Mutations in a minibinder directed at an NlpE N-terminal domain-containing protein

The target is the copper resistance protein NlpE N-terminal domain-containing protein from Phenylobacterium sp.

Target sequence: MFKSSVGIAILAGVLASCGQESGRPAEEAPPQTTAAAEAPAETPVLLGVFEGVLPCADCPGIETRLELTRKGPHWGDGTYRLTETYQGRGDPIVSEGEWGTLRGSAADPDATVYQLDPATPETSRYFRADGEDALRVLDRDLNETPADMPYTLTRVAAE

Starting binder sequence: MSEIEREADRIAEFFKRVAEKHPEFKQFYRSMLVLREKYRRKGSPSTVEWILRLLRTFIRDAPELPEAQEEGKRHYNNLKRLLKKKKQ

Co-folded model of the target and the binder:
């Protein structure tokens, strides 16, 4: 009952291992000998720096600078540095931590949402990508903030 | 714990398994955790509709994972049935 073919015709197997049938999408690099194996596994890449003055219940506003860095060029998570200055209150408050990507906001199931501190969801903050150059603050239920309120951070030049 | 909450737990475990094997889908697991917590707080049918949309988006975006697509479809159909039952 052996149906096993012993043929070296498993050349297809060799082709599969050397070819691109490994299921890679897109423009997989054709040379397999060097680039993927020797490239840095994770090279942090700046996603962007975003600034704005956000509403404050007991001050004129919160000068806000959010820097997001990806773990690598195609990663949907990384580290952040957030600087908040409450106008009229002096020194900036700096916080740092991890961020991750969510899929969808209450208004848009395809939105990209950045969640700060996903490991402690009770203190997470949420920012919806609004094109390439802006972030909008979402509440803890991922609802849009009021459109007539200045809840937008705008991309600025790094450094 | 309601039937919907138990199904939400199973959907979260499903997305966790997908993310462990395929890190490019980790955003679905993260979103599901947020939605499950939102449902636990409010119990709103609109949150269940959101979970259904998340599942549908996953099924659309994972053509290379046919077994995960089929499991996602079973969760979608089960959760949709539970939502209709609750509205009666």
């Amino acid at each position: 009952m052996f149906k096993s073919s012993v043929g070296i015709a498993i050349l297809a197997g060799v082709l599969a291992s050397c070819g691109q049938e490994s299921g890679r999408p897109a423009e997989e690099a054709p040379p397999q000998t060097t680039a993927a194996a020797e490239a840095p596994a994770e090279t942090p890449v700046l996603l962007g720096v975003f600034e704005g003055v956000l509403p404050c219940a007991d001050c004129p506003g919160i000068e806000t600078r959010l820097e997001l860095t990806r773990k690598g060029p195609h990663w949907g998570d990384g580290t952040y540095r957030l600087t908040e200055t409450y106008q009229g209150r002096g020194d900036p408050i700096v916080s740092e931590g991890e961020w991750g990507t969510l899929r969808g906001s209450a208004a848009d199931p395809d939105a990209t949402v950045y969640q700060l501190d996903p490991a402690t969801p009770e203190t997470s903050r949420y920012f919806r990508a609004d094109g390439e150059d802006a972030l909008r603050v979402l509440d803890r239920d991922l609802n849009e903030t009021p459109a007539d309120m200045p809840y937008t951070l705008t991309r600025v030049a790094a450094e | 714990m309601s039937e919907i909450e138990r199904e939400a737990d199973r959907i979260a475990e499903f997305f966790k398994r997908v993310a462990e094997k395929h890190p490019e889908f980790k955003q679905f697991y993260r979103s599901m955790l947020v939605l499950r917590e939102k449902y636990r707080r409010k119990g709103s049918p609109s949150t269940v509709e959101w979970i259904l949309r998340l599942l549908r988006t996953f099924i659309r975006d994972a053509p290379e994972l046919p077994e995960a697509q089929e499991e996602g479809k079973r969760h979608y159909n089960n959760l949709k049935r539970l939502l209709k039952k609750k509205k009666q």

All structures and effects described here are computed, with each outcome drawn from a comparison of predicted interfaces rather than from measurement.

The first design introduces S31N and L54A into the starting binder, which serves as the parent sequence until a design outranks it. Binder S31 hydrogen-bonds to the backbone of target R103, a residue that L54 only grazes. The design ranks far lower. N31 loses the hydrogen bond and A54 has no stable contact, although binder R53 gains backbone bonds to target S105 and A106. Asparagine may be too large to take serine's place against the backbone.

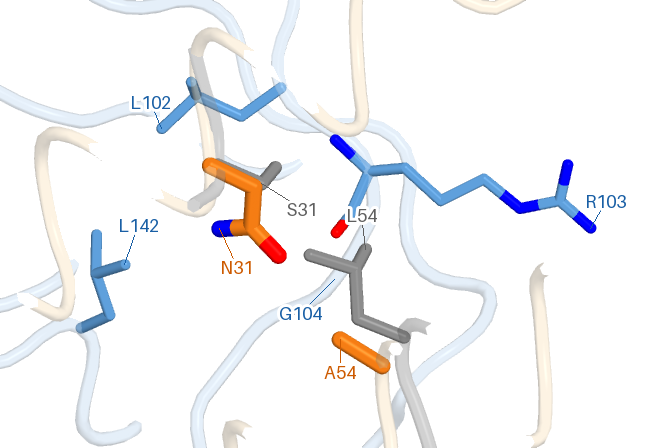
S31N and L54A near target L102, R103 and G104, with old side chains in gray, new ones in orange and target residues in blue. Dashes in these pictures mark polar contacts in a single prediction; the text counts only contacts that most of the models share.

R30L and R60D replace two arginines. R30 forms a salt bridge with target D77 and rests on G100 and L102, while R60 pairs with target D110 close to the like-charged R103. A much weaker binder is expected. The binder shifts, L30 lies against target G100 and P118, and D60 makes no lasting contact. Nonpolar packing apparently cannot replace the two salt bridges.

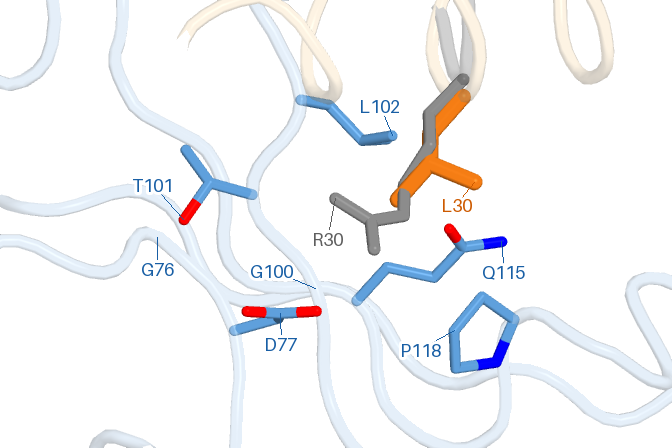
R30L among target D77, G100, L102 and P118.

The next design combines W50Y, T57Y and D61Q. W50 covers target S105, A106 and L142, T57 brushes R103 and D110, and D61 forms a salt bridge with R103. The combination is computed to be strongly unfavorable. Y50 hydrogen-bonds to the target backbone from G104 to A106, and Y57 leans on R103. The binder moves, however, and the salt bridges from positions 60 and 61 both disappear, which may outweigh these gains.

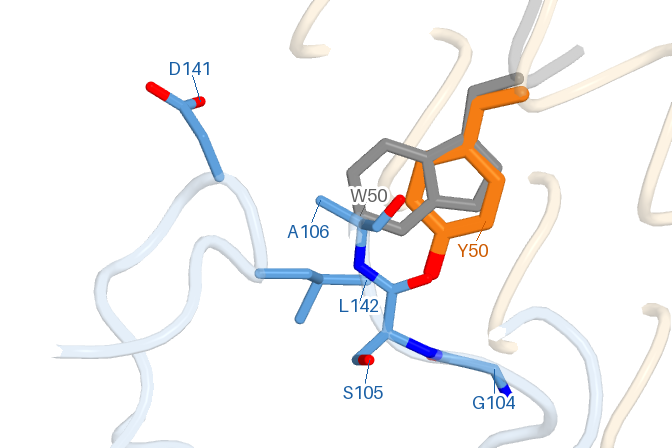
W50Y beside target G104, S105, A106 and L142.

F28L shrinks a side chain lying against target R103, and R41E reverses the charge of one that contacts target R140 and pairs with D141. This design ranks well below the parent sequence. In the altered pose L28 still meets R103, but E41 has no steady partner. Glutamate removes the like-charge pairing with R140 yet would repel D141, suggesting that the salt bridge matters more.

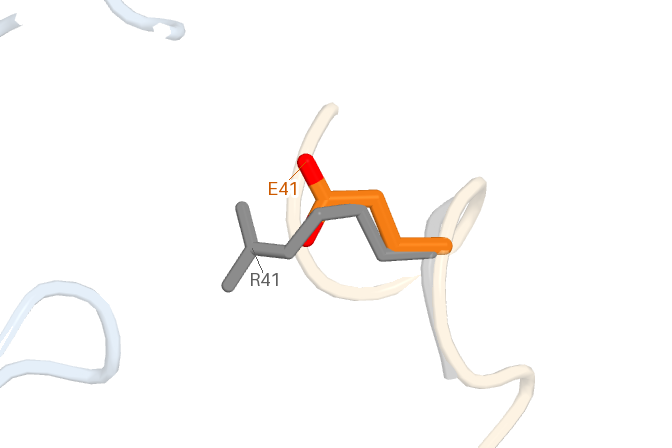
R41E with the old binder laid onto the new pose and no target residue close enough to draw.

In the design with R30N, K42L and L54Q, the original residues are respectively paired with target D77, paired with D141 and lightly touching R103. Predicted binding is much weaker. Q54 gains a hydrogen bond to the R103 backbone, but N30 and L42 make only glancing contacts, and the displaced binder also loses the link from its R60 to target D110. The missing charge pairs are the likeliest cause.

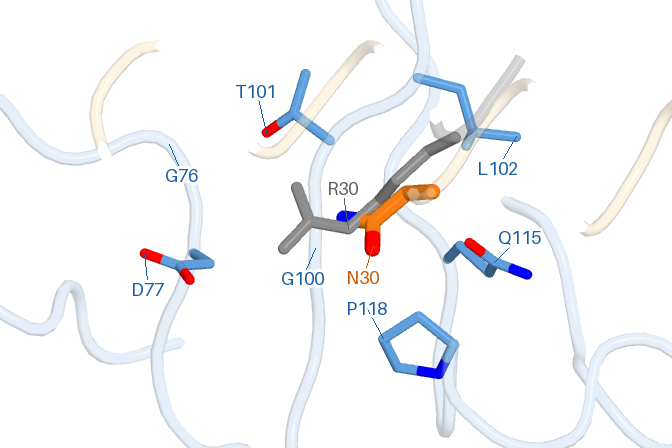
R30N near target D77, G100, T101 and L102.

K26N and K38T remove one lysine that forms a salt bridge with target D77 and another that rests on D141. The ranking is essentially unchanged, and the parent sequence is retained. The pose shifts, and neither new residue keeps a steady contact. These lysines seem dispensable, perhaps because binder R30, R41 and K42 serve the same two aspartates.

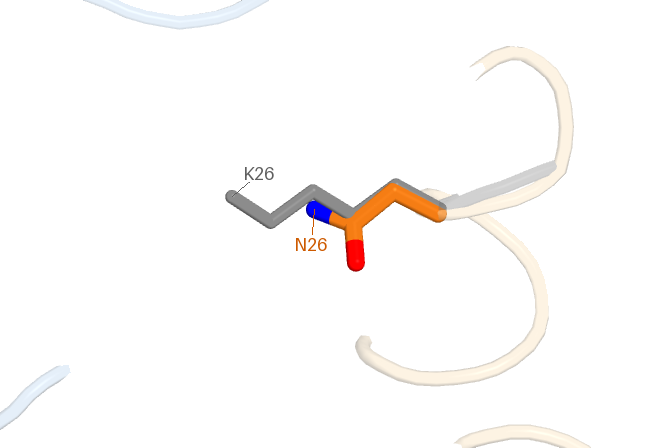
K26N with the old binder laid onto the new pose and no target residue within drawing range.

Q27S, R30K and R53L are tried together. Q27 lies along target T101, L102 and R103, R30 pairs with D77, and R53 just reaches A106. The result ranks far lower. As the binder repositions, the S27 backbone hydrogen-bonds to R103 and L53 meets target P109, but K30 only skims T101 and L102. Positive charge alone may be insufficient here, since lysine lacks the reach and flat guanidinium group of arginine.

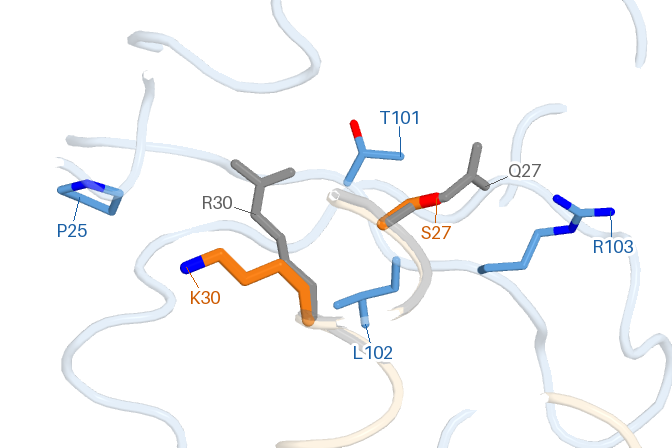
Q27S and R30K near target T101, L102 and R103, with the old binder laid onto the new pose.

R30Y exchanges the partner of target D77 for an aromatic residue, while L54I reshapes a side chain at the edge of target R103. These mutations are computed to be highly unfavorable. Y30 settles on target G100 and P118, and I54 remains peripheral. The shifted binder lacks the salt bridges from positions 30 and 60 and brings its K26 near target K71, so poorer charge matching is a plausible explanation.

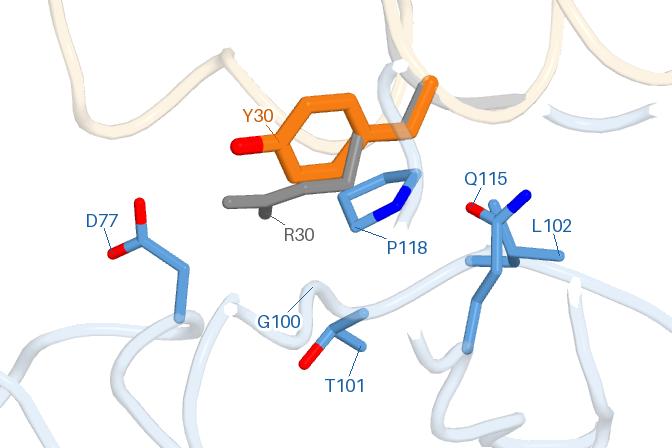
R30Y near target D77, G100 and P118, with the old binder laid onto the new pose.

Another design pairs R30Y with K38D, changing residues that contact target D77 and D141, respectively. It is expected to be a far weaker binder, and no reliable pose emerges. Removing one positive charge and reversing another probably suits these acidic sites poorly.

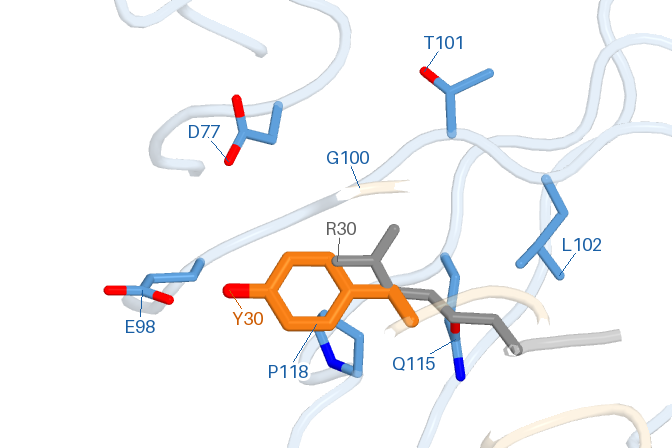
R30Y with target D77, G100, L102 and P118.

W50Y is next combined with T57D. The tryptophan sits on target S105, A106 and L142, and the threonine lies at the margin of R103 and D110. The design falls far below the parent sequence in rank. Y50 hydrogen-bonds to the backbone of target G104 and S105 but loses L142, while D57 forms a salt bridge with R103. The contacts do not readily explain so large a drop, although burying polar groups can cost more than their new bonds return.

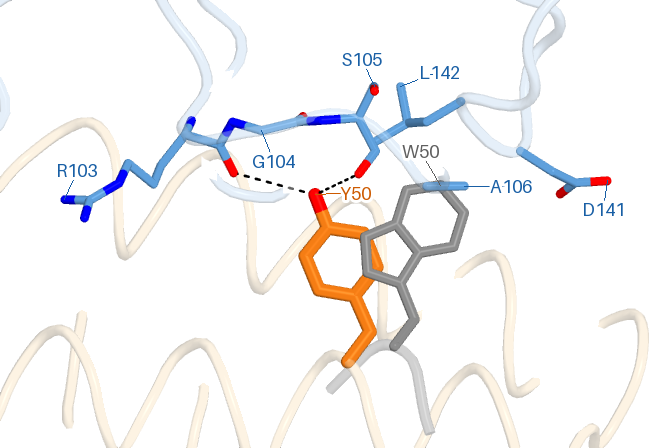
W50Y near target G104, S105, A106 and L142.

R41Q and D61Q neutralize the residues that form salt bridges with target D141 and R103, respectively. The computed effect is very unfavorable, and the binder cannot be placed with confidence. Glutamine can hydrogen-bond but carries no charge, which suggests that at least one of these ion pairs is important.

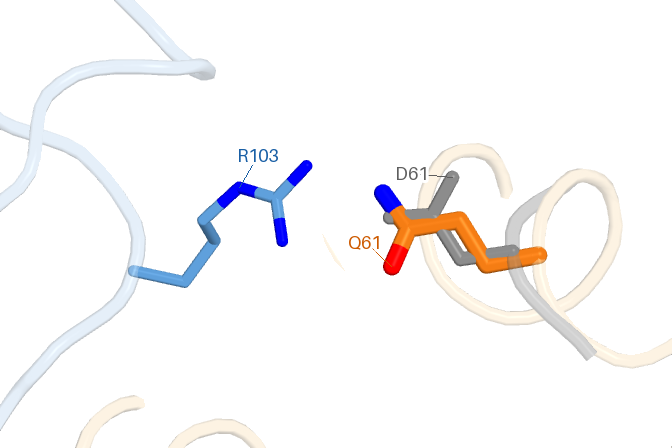
D61Q beside target R103, with the variant laid onto the earlier design's pose.

T57V and D61E alter the light contact with target R103 and D110 and the salt bridge with R103. This design ranks higher and becomes the parent sequence. In an adjusted pose, V57 packs against target R103 and P109, and E61 keeps the salt bridge despite approaching D110. Binder Q27 also gains a hydrogen bond to R103. Swapping a hydroxyl for a methyl may suit proline and the aliphatic part of arginine, while glutamate offers extra reach, but the two contributions cannot be separated.

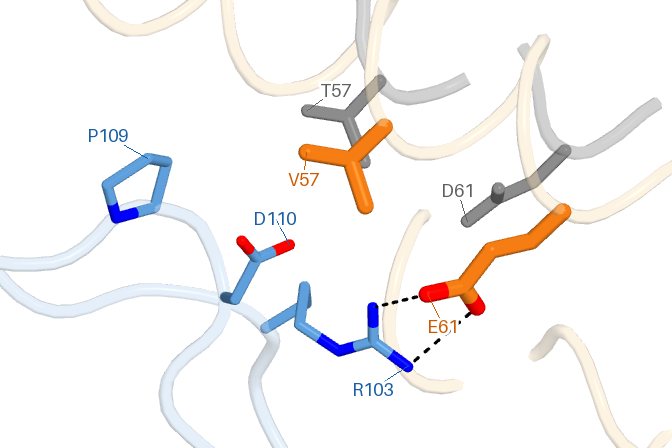
D61E and T57V with target R103, P109 and D110.

R30E and E61R reverse the charges of the residues paired with target D77 and R103. A much weaker binder is predicted, with no dependable pose. Each new residue would face a target charge of its own sign, so repulsion is the probable reason.

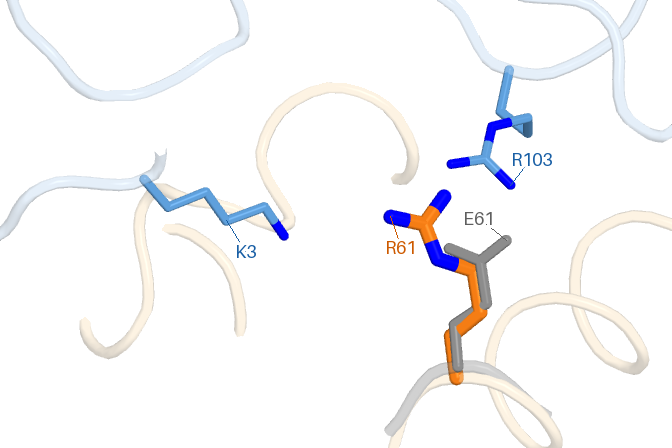
E61R near target K3 and R103, with the variant laid onto the earlier design's pose.

E24K changes a loop residue with no steady target contact, and L54Q changes a leucine that now rests against target R103. The design ranks lower. K24 stays unengaged, and Q54 adds a hydrogen bond to the R103 backbone. The binder shifts, however, and a salt bridge that its K38 makes with target D141 in the parent sequence is lost. The new bond may not repay the loss of a nonpolar side chain at position 54.

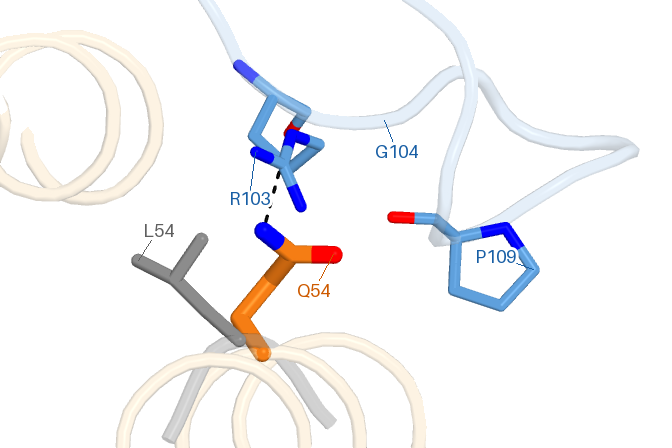
L54Q beside target R103, G104 and P109.

Q27P and K38I follow. Q27 lies along target T101 to R103 and hydrogen-bonds to R103, while K38 pairs with D141. The mutations are computed to be favorable, and both pass into the parent sequence. P27 packs against T101 and L102, and I38 against D141. Binder V34 and R41 gain packing with target Y126 and R140, respectively, though V57 loses P109. Proline may steady the start of the binder's second helix, and closer packing may compensate for the polar contacts given up.

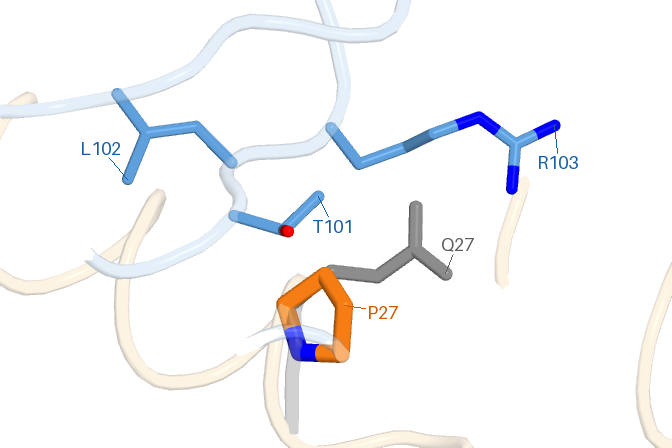
Q27P against target T101, L102 and R103, with the old binder laid onto the new pose.

S31A removes the hydroxyl from the residue bonded to the backbone of target R103, and K42I removes a charge paired with D141. The design is expected to bind far more weakly, and its placement is uncertain. Neither new side chain can make the original polar interaction, and either loss could be responsible.

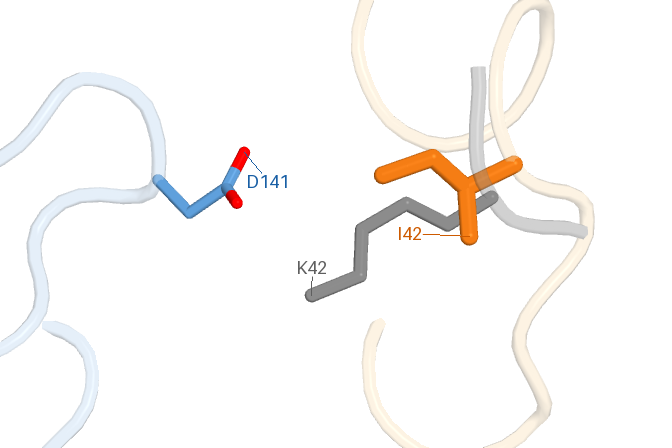
K42I beside target D141, with the variant laid onto the earlier design's pose.

D9N and E37D change residues without steady target contacts, while the accompanying W50F changes the ring covering target S105, A106 and L142. This design is expected to be a stronger binder, and all three mutations are kept. N9 remains unengaged and D37 grazes target P121. F50 retains the tryptophan's contacts and adds G104, while binder R53 bonds to the A106 backbone and packs against target P109. A smaller ring without tyrosine's hydroxyl may fit this loop more closely, although W50F is not tested alone.

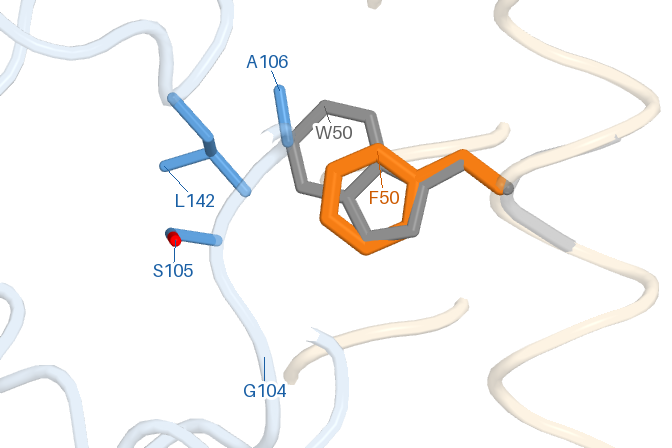
W50F against target G104, S105, A106 and L142, with the old binder laid onto the new pose.

The best design overall carries D9N, Q27P, E37D, K38I, W50F, T57V and D61E. It ranks far above the starting binder, and its interface is predicted with confidence.

Final binder sequence: MSEIEREANRIAEFFKRVAEKHPEFKPFYRSMLVLRDIYRRKGSPSTVEFILRLLRVFIREAPELPEAQEEGKRHYNNLKRLLKKKKQ

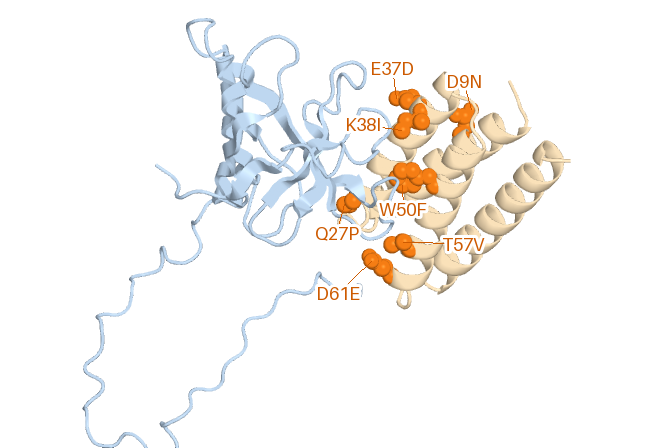
The final complex, with the target in pale blue, the binder in pale orange and side chains that differ from the start as orange spheres.

Because every design changes several residues, preferences at single positions remain inferences. The predictions favor a binder whose second and third helices surround target R103, with serine at binder position 31 bonding to its backbone, F28 against it and an acidic residue at 61 pairing with its charge. They also favor positive partners for the target's aspartates: R30 for D77, R41 and K42 for D141, and R60 for D110. Every design that replaces R30 ranks far lower, even with lysine, whereas K26 and K38 appear replaceable.

Between these charges, the predictions favor nonpolar packing, with binder P27 on target T101 and L102, V34 on L102, Y126 and L142, I38 on D141, F50 on the G104 to A106 loop, and V57 on P109, together with leucine retained at 54. They disfavor neutralizing or reversing the main salt bridges, replacing S31, and introducing tyrosine at 50, glutamine at 54 or aspartate at 57, even where these residues make new polar contacts.